Nanobody edits against a bacterial mRNA interferase

The target is a bacterial mRNA interferase: MLRGQIWLYRADPTVGDEIGKTRPCVIVSNDEIGVLRLKVVVPITGWSDVFAKIPWMVRIEPTSENGLSKLSVADGFQVRSVSEQRLIKQVGTVSEETIQELGLALAVVLNI

The starting nanobody, with both chains numbered sequentially: QVQLVESGGGLVQAGGSLRLSCAASGFTARYAKYHWYRQAPGKEREWVAAINSFTNRTHYADSVKGRFTISRDNAKNTVYLQMNSLKPEDTAVYYCNVLIIRRGGRIEDYWGQGTQVTVSS

In silico complex, binder last:
């Protein structure tokens, strides 16, 4: 489980506006952090053109390397720490450019 | 002050080409994302294309993918939209937009005044 990998994760149970069900996510946590069995992830959902101007949403087009089946977006506002036990299987890896854009998206979300 | 000035619009026959320009001035930023939007009469403004100034990744709406190309000239601080294989349904006012991400995460959103593109059948 490494930074930049896309994993299927079990989000349920969830509360309120949290993204639920089983869906892909991008691991964004630093690989050198390993004391607890946690990962920081950004959930992935389907693309809509209304997301084009949202600065914390990062578009991900399907490739053989990332294993996605449709136009998608990583939603930086849904960033969360999860138990590794929620991570079911790896489906792929995002590009270096995509992980850089996720870093910028999280900087917006966290005001840093 | 931030300014965006579009140019390159006009009248063109279906199947033809145009190149739009967006000259940007009045800012420096860690990160900016440029967009082209368009608005046809009686319709909502719709997203057309985007370019990320940090990664140079480009994205396109399905309706224009394969026909339009967004690009950027850093030296001129100018964003382009090359429009090929134009169709009557591409007729619209085309707007340049920039989202500027400042140090400290502040987000600024600016629009140009638009340039008319008319595609005759």
């Amino acid at each position: 489980m490494l930074r930049g990998q896309i994993w299927l994760y079990r989000a349920d149970p969830t509360v309120g506006d949290e993204i639920g069900k089983t869906r892909p996510c991008v691991i964004v946590s630093n690989d050198e952090i390993g004391v607890l069995r946690l990962k920081v992830v950004v959930p992935i959902t389907g693309w809509s053109d209304v997301f084009a101007k949202i600065p914390w949403m990062v578009r991900i087009e399907p490739t053989s390397e990332n294993g996605l089946s449709k136009l998608s977006v990583a939603d930086g506002f849904q960033v969360r720490s999860v138990s590794e036990q929620r991570l079911i299987k790896q489906v792929g890896t995002v590009s270096e450019e995509t992980i850089q854009e996720l870093g910028l998206a999280l900087a917006v979300v966290l005001n840093i | 002050q931030v300014q965006l000035v579009e140019s390159g619009g006009g009248l063109v026959q279906a199947g033809g080409s145009l190149r739009l320009s967006c000259a940007a001035s009045g800012f420096t930023a860690r990160y900016a994302k440029y967009h082209w939007y368009r608005q046809a009469p009686g319709k909502e403004r719709e997203w057309v294309a985007a370019i990320n100034s940090f990664t140079n990744r480009t994205h396109y709406a399905d309706s224009v993918k394969g026909r339009f190309t967004i690009s950027r000239d850093n030296a001129k601080n100018t964003v382009y939209l090359q429009m090929n294989s134009l169709k009557p349904e591409d007729t619209a006012v085309y707007y340049c937009n920039v989202l500027i991400i400042r140090r400290g995460g502040r987000i600024e959103d600016y629009w140009g005044q638009g340039t008319q593109v008319t595609v005759s059948s």

All structures and outcomes here are computed predictions, and none has been tested in the laboratory.

Problem: The starting design is the reference until a mutant outperforms it. Its G105, in CDR3, only brushes target N111. Is G105T predicted to bind the target worse?

Solution: Yes, worse. Threonine rests against N111, but the added contact brings no benefit. The loop may need glycine's flexibility or small size.

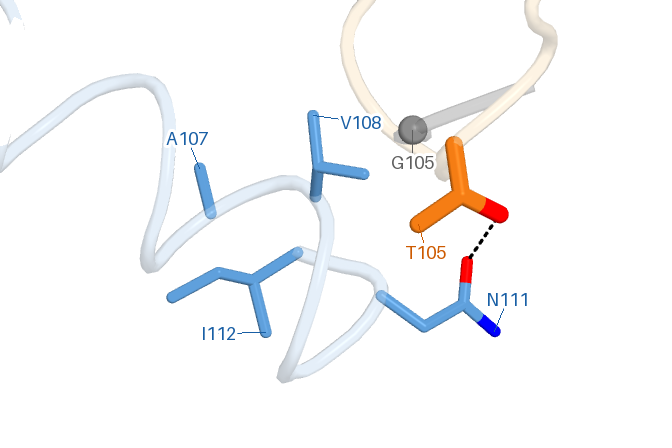
G105T near target N111 and I112, with the old side chain gray, the new one orange and target residues blue. Here and below, any dashes link polar atoms that lie close in one sampled model; the description keeps to bonds found in a majority of the models.

Problem: Binder N52, in CDR2, hydrogen-bonds to target E101, and L99, in CDR3, lies against target K53. Would N52D+L99Y be a predicted step backward?

Solution: Yes, a large one, and the model cannot place the binder reliably. Aspartate may repel E101 and tyrosine may crowd K53, but their effects cannot be separated.

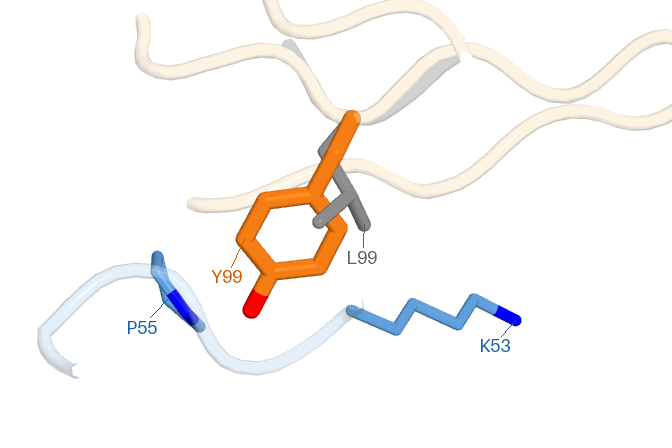
L99Y beside target K53 and P55.

Problem: N52A alone removes the binder amide that bonds to target E101. Does the modelled mutant hold on as well as before?

Solution: No, it holds on less well. Alanine hardly reaches E101, suggesting that this acid is best met by a hydrogen-bond donor.

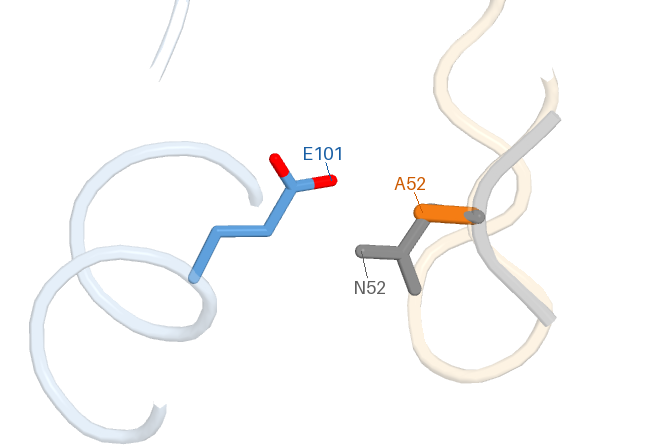
N52A beside target E101.

Problem: Binder Y31, in CDR1, leans on target L104, while G105 grazes target N111. Is Y31L+G105I expected to bind worse?

Solution: Yes, much worse, with no dependable binding mode. Isoleucine may restrict the loop as threonine seemed to, though Y31L could also contribute.

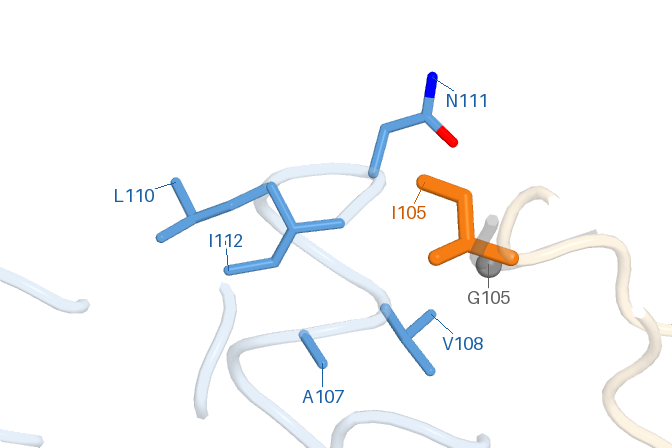
G105I overlaid on the reference pose, near target V108, N111 and I112.

Problem: Binder H35, in CDR1, bonds to the backbone of target A52 and touches K53, while H59, in CDR2, meets target R59. Would H35Y+H59N set predicted binding back?

Solution: Yes, binding worsens. Both replacements keep those contacts, but binder K33 loses its bond to A52 and binder W111 leaves K53. The larger tyrosine may displace its neighbours, although neither edit is tested alone.

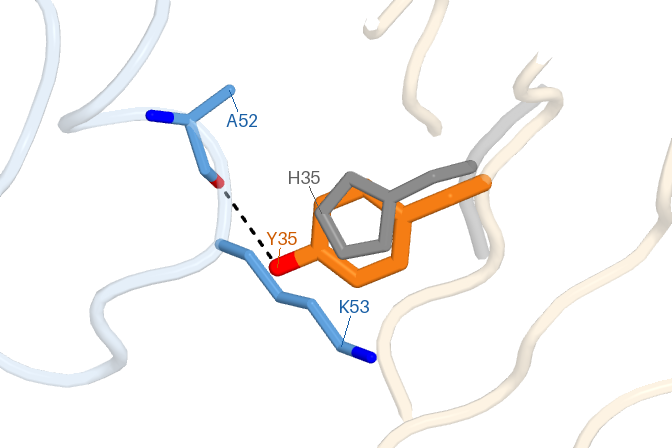
H35Y beside target A52 and K53.

Problem: Binder D109, in CDR3, forms a salt bridge with target K53. Is D109Y predicted to keep as firm a hold?

Solution: No, a far weaker one, and the pose becomes uncertain. Tyrosine cannot balance the lysine's positive charge, so the salt bridge probably matters.

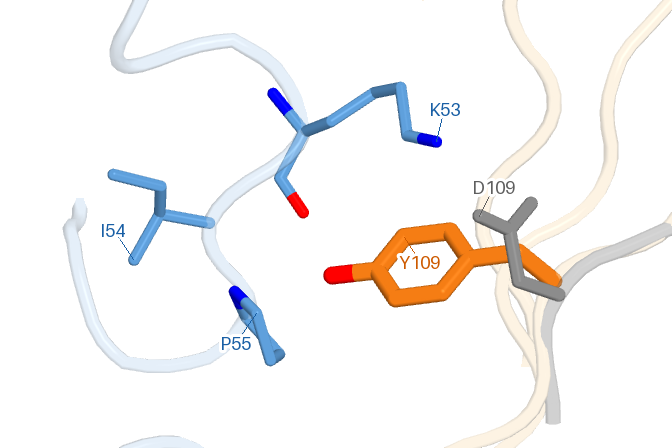
D109Y overlaid on the reference pose, near target K53, I54 and P55.

Problem: Binder Y31 contacts target L104, H35 bonds to target A52, and N97, in CDR3, touches target K53. Is Y31H+H35N+N97F going to bind worse in the model?

Solution: Yes, much worse. H31 and F97 keep their partners, but N35 scarcely meets A52, and binder D109 and W111 both lose K53. Disruption around that lysine is a plausible cause, with no single edit clearly responsible.

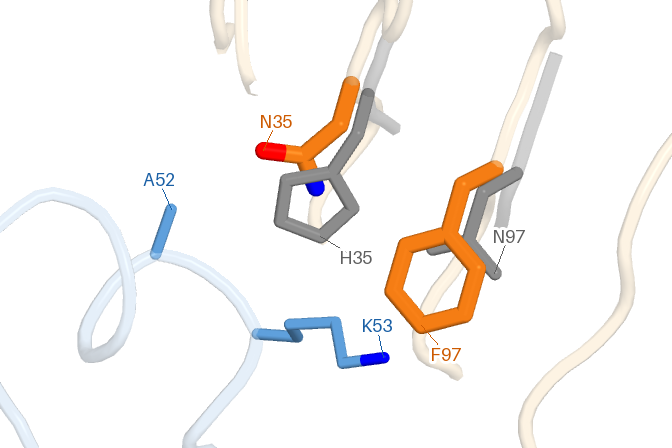
H35N and N97F beside target A52 and K53.

Problem: Binder R57, in CDR2, forms a salt bridge with target E101, touches E97 and bonds to the backbone of target R59. Would R57L be a step backward in the prediction?

Solution: Yes, a long way back, leaving no trustworthy pose. Leucine has neither charge nor side-chain donors, which likely makes it a poor match for this acidic patch.

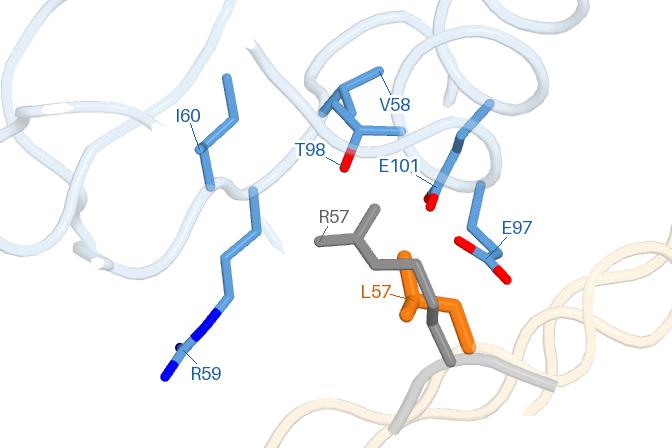
R57L among target R59, E97 and E101.

Problem: Binder T55, in CDR2, touches target E97 and bonds to E101, while Y31 and N97 meet target L104 and K53, respectively. Does Y31F+T55Y+N97W hold on as well in the model?

Solution: No, far less well, and its placement is unresolved. Large rings at 55 and 97 may not fit where small polar residues sat, but the individual effects are unknown.

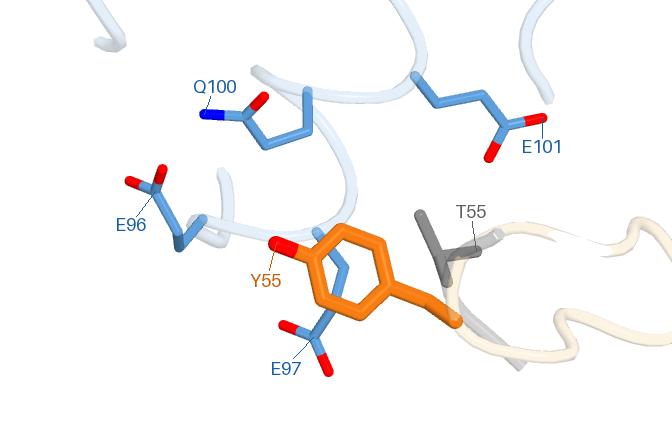
T55Y near target E97, Q100 and E101.

Problem: Binder K33, in CDR1, hydrogen-bonds to the backbone of target A52. Is K33G predicted to bind worse?

Solution: Yes, much worse, with no convincing complex. Reaching that backbone seems to require a long, flexible donor, which glycine cannot supply.

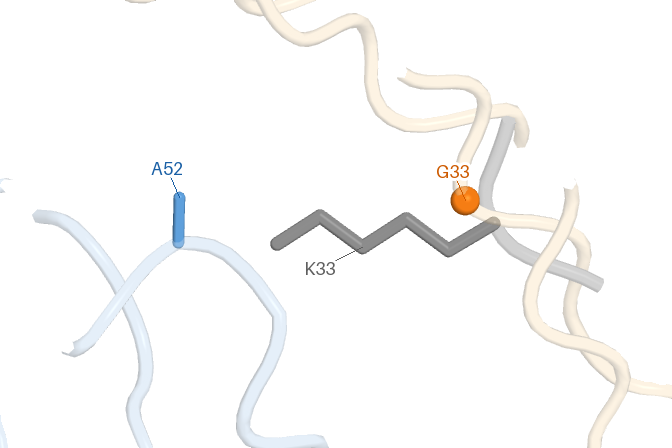
K33G beside target A52.

Problem: Binder G105 lightly touches target N111. Would G105D be a setback for predicted binding?

Solution: Yes, a severe one, and the model settles on no reliable arrangement. Together with G105T, this suggests that the position tolerates side chains poorly, and a charge may add to the cost.

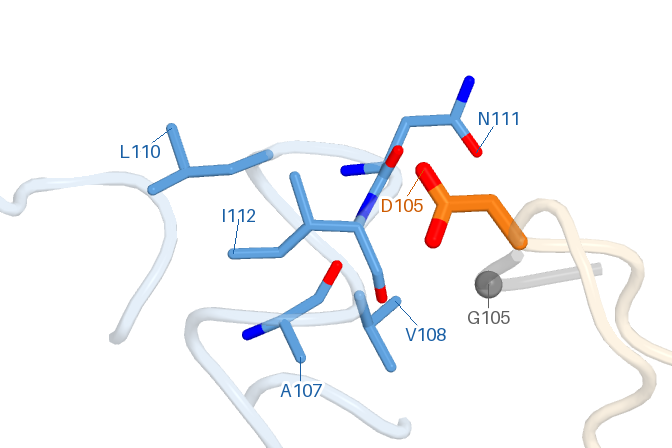
G105D overlaid on the reference pose, near target V108, N111 and I112.

Problem: Binder H35 bonds to target A52 beside K53, and F54, in CDR2, rests on target L104. Is H35D+F54R expected to hold on as well as the reference?

Solution: No, far less well, and the pose is in doubt. Aspartate cannot donate histidine's hydrogen bond, and arginine brings charge to a greasy spot. Either could be responsible.

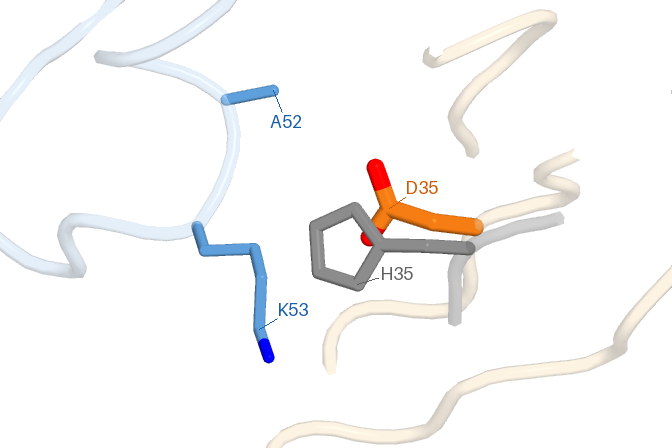
H35D beside target A52 and K53.

Problem: Binder Y31 and F54 both lie against target L104. Is Y31V+F54L going to bind worse, as modelled?

Solution: No, better, and it becomes the reference. V31 keeps the L104 contact, while L54 has no consistent partner. Binder H59 gains a hydrogen bond to target E61, and binder I101 loses target V108. Smaller side chains may let the nanobody settle differently, but the contacts do not clearly explain the gain.

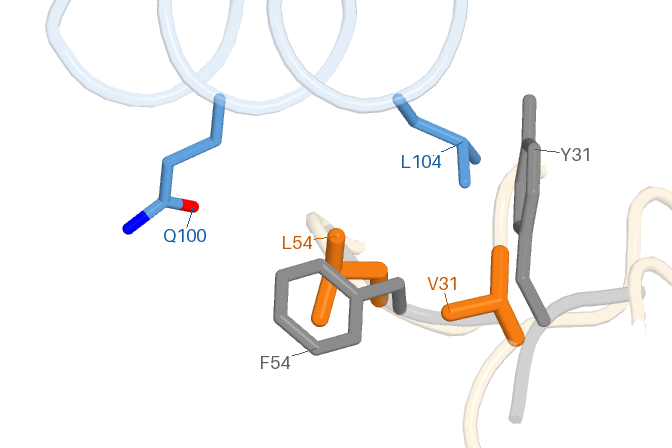
Y31V and F54L near target Q100 and L104.

Problem: In this reference, binder K33 only skims target A52, I54 and M57. Binder T58 grazes target E61, and G104 grazes target N111 and I112. Would K33R+T58V+G104L be a predicted step backward?

Solution: No, a step forward, and all three edits join the reference. R33 bonds to the backbone of target A52, I54, P55 and M57, while V58 remains peripheral. Binder L104 nestles against target I112, and binder I101 regains target V108. Arginine's branched donor group and the new hydrophobic contacts could both help, so no edit takes sole credit.

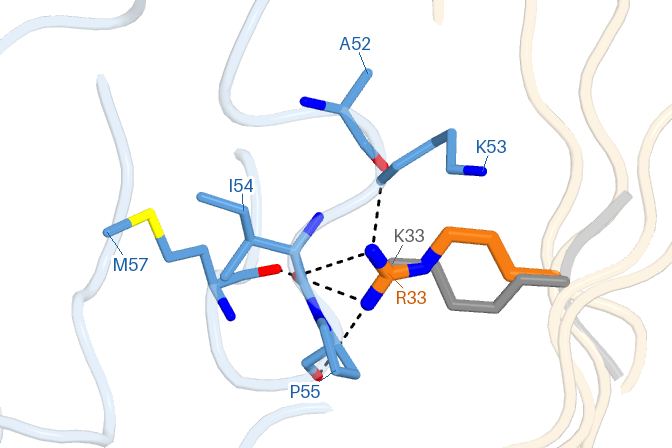
K33R among target A52, I54, P55 and M57.

Problem: Binder R33 now bonds along the target backbone from A52 to M57. Does R33Y hold on as well in the prediction?

Solution: No, far less well. Tyrosine makes only glancing contact with target P55 and L104. Binder H59, L104 and I107 also lose target E61, I112 and V108, respectively. A rigid ring apparently cannot replace arginine's spread of donors, which may steady the wider interface.

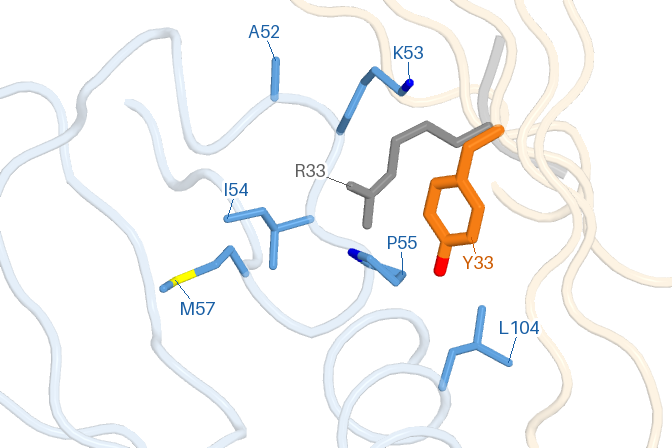
R33Y near target A52, P55, M57 and L104.

Problem: Binder R57 links target E101, E97 and the R59 backbone, while binder N97 now just brushes target K53. Is R57K+N97F predicted to bind worse?

Solution: Yes, much worse, with no credible pose. Lysine keeps the charge but may lack arginine's hydrogen-bonding geometry. Phenylalanine could equally be at fault, since every mutant with a ring at 97 fares poorly.

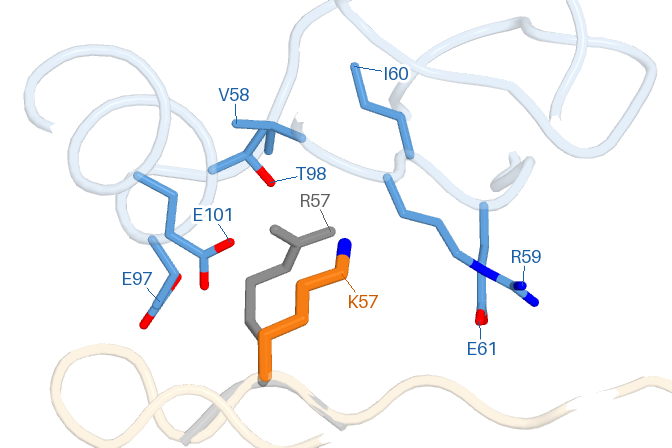
R57K overlaid on the reference pose, near target R59, E97 and E101.

Problem: Binder I107, in CDR3, sits against target P55 and V108. Would I107V be a step backward for modelled binding?

Solution: No, a step forward, and it becomes the reference. Valine keeps both contacts, while binder L54 loses a contact with target L104 present in the preceding reference. The shorter side chain may fit more comfortably, though the contacts offer no clear explanation.

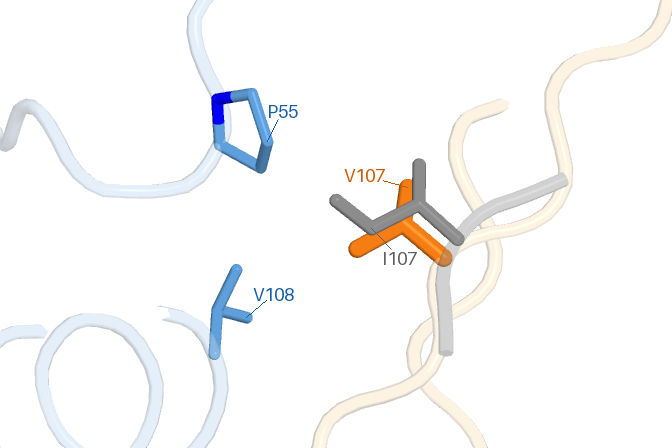
I107V beside target P55 and V108.

The best design carries Y31V+K33R+F54L+T58V+G104L+I107V. It has a confidently modelled interface and is predicted to bind far better than the starting nanobody.

Its sequence is: QVQLVESGGGLVQAGGSLRLSCAASGFTARVARYHWYRQAPGKEREWVAAINSLTNRVHYADSVKGRFTISRDNAKNTVYLQMNSLKPEDTAVYYCNVLIIRRLGRVEDYWGQGTQVTVSS

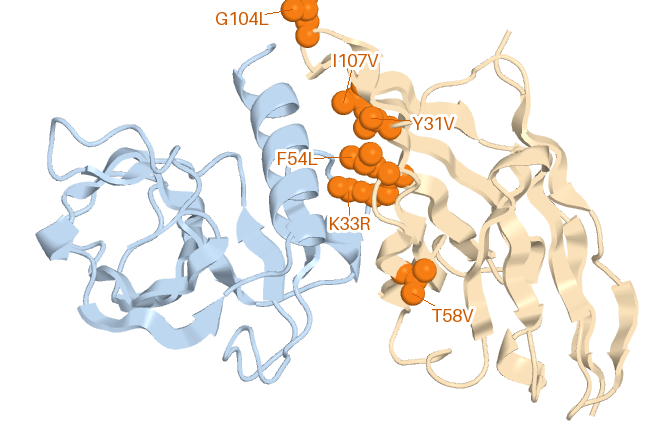
The final complex, with the target pale blue, the binder pale orange and side chains changed from the start as orange spheres.

For this target, the predictions favor hydrogen-bond donors facing the backbone from A52 to M57, supplied by binder R33 and H35. Target K53 suits the negative charge of binder D109, with Y37, L99 and W111 around it. Acidic target E101 is best served by binder N52, T55 and positively charged R57, while binder H59 and Y60 engage target R59 and H59 also bonds to E61.

The predictions also favor aliphatic side chains on the hydrophobic patches: binder V31 against target L104, binder I101 and V107 against target V108, and binder L104 against target I112. Binder 105 is best left as glycine, whose backbone bonds to that of I112 in the final model. They argue against removing the charges at binder 33, 57 and 109 or shrinking N52 to alanine. Rings at 97 and replacements of H35 also look unpromising, though those appear only alongside other edits.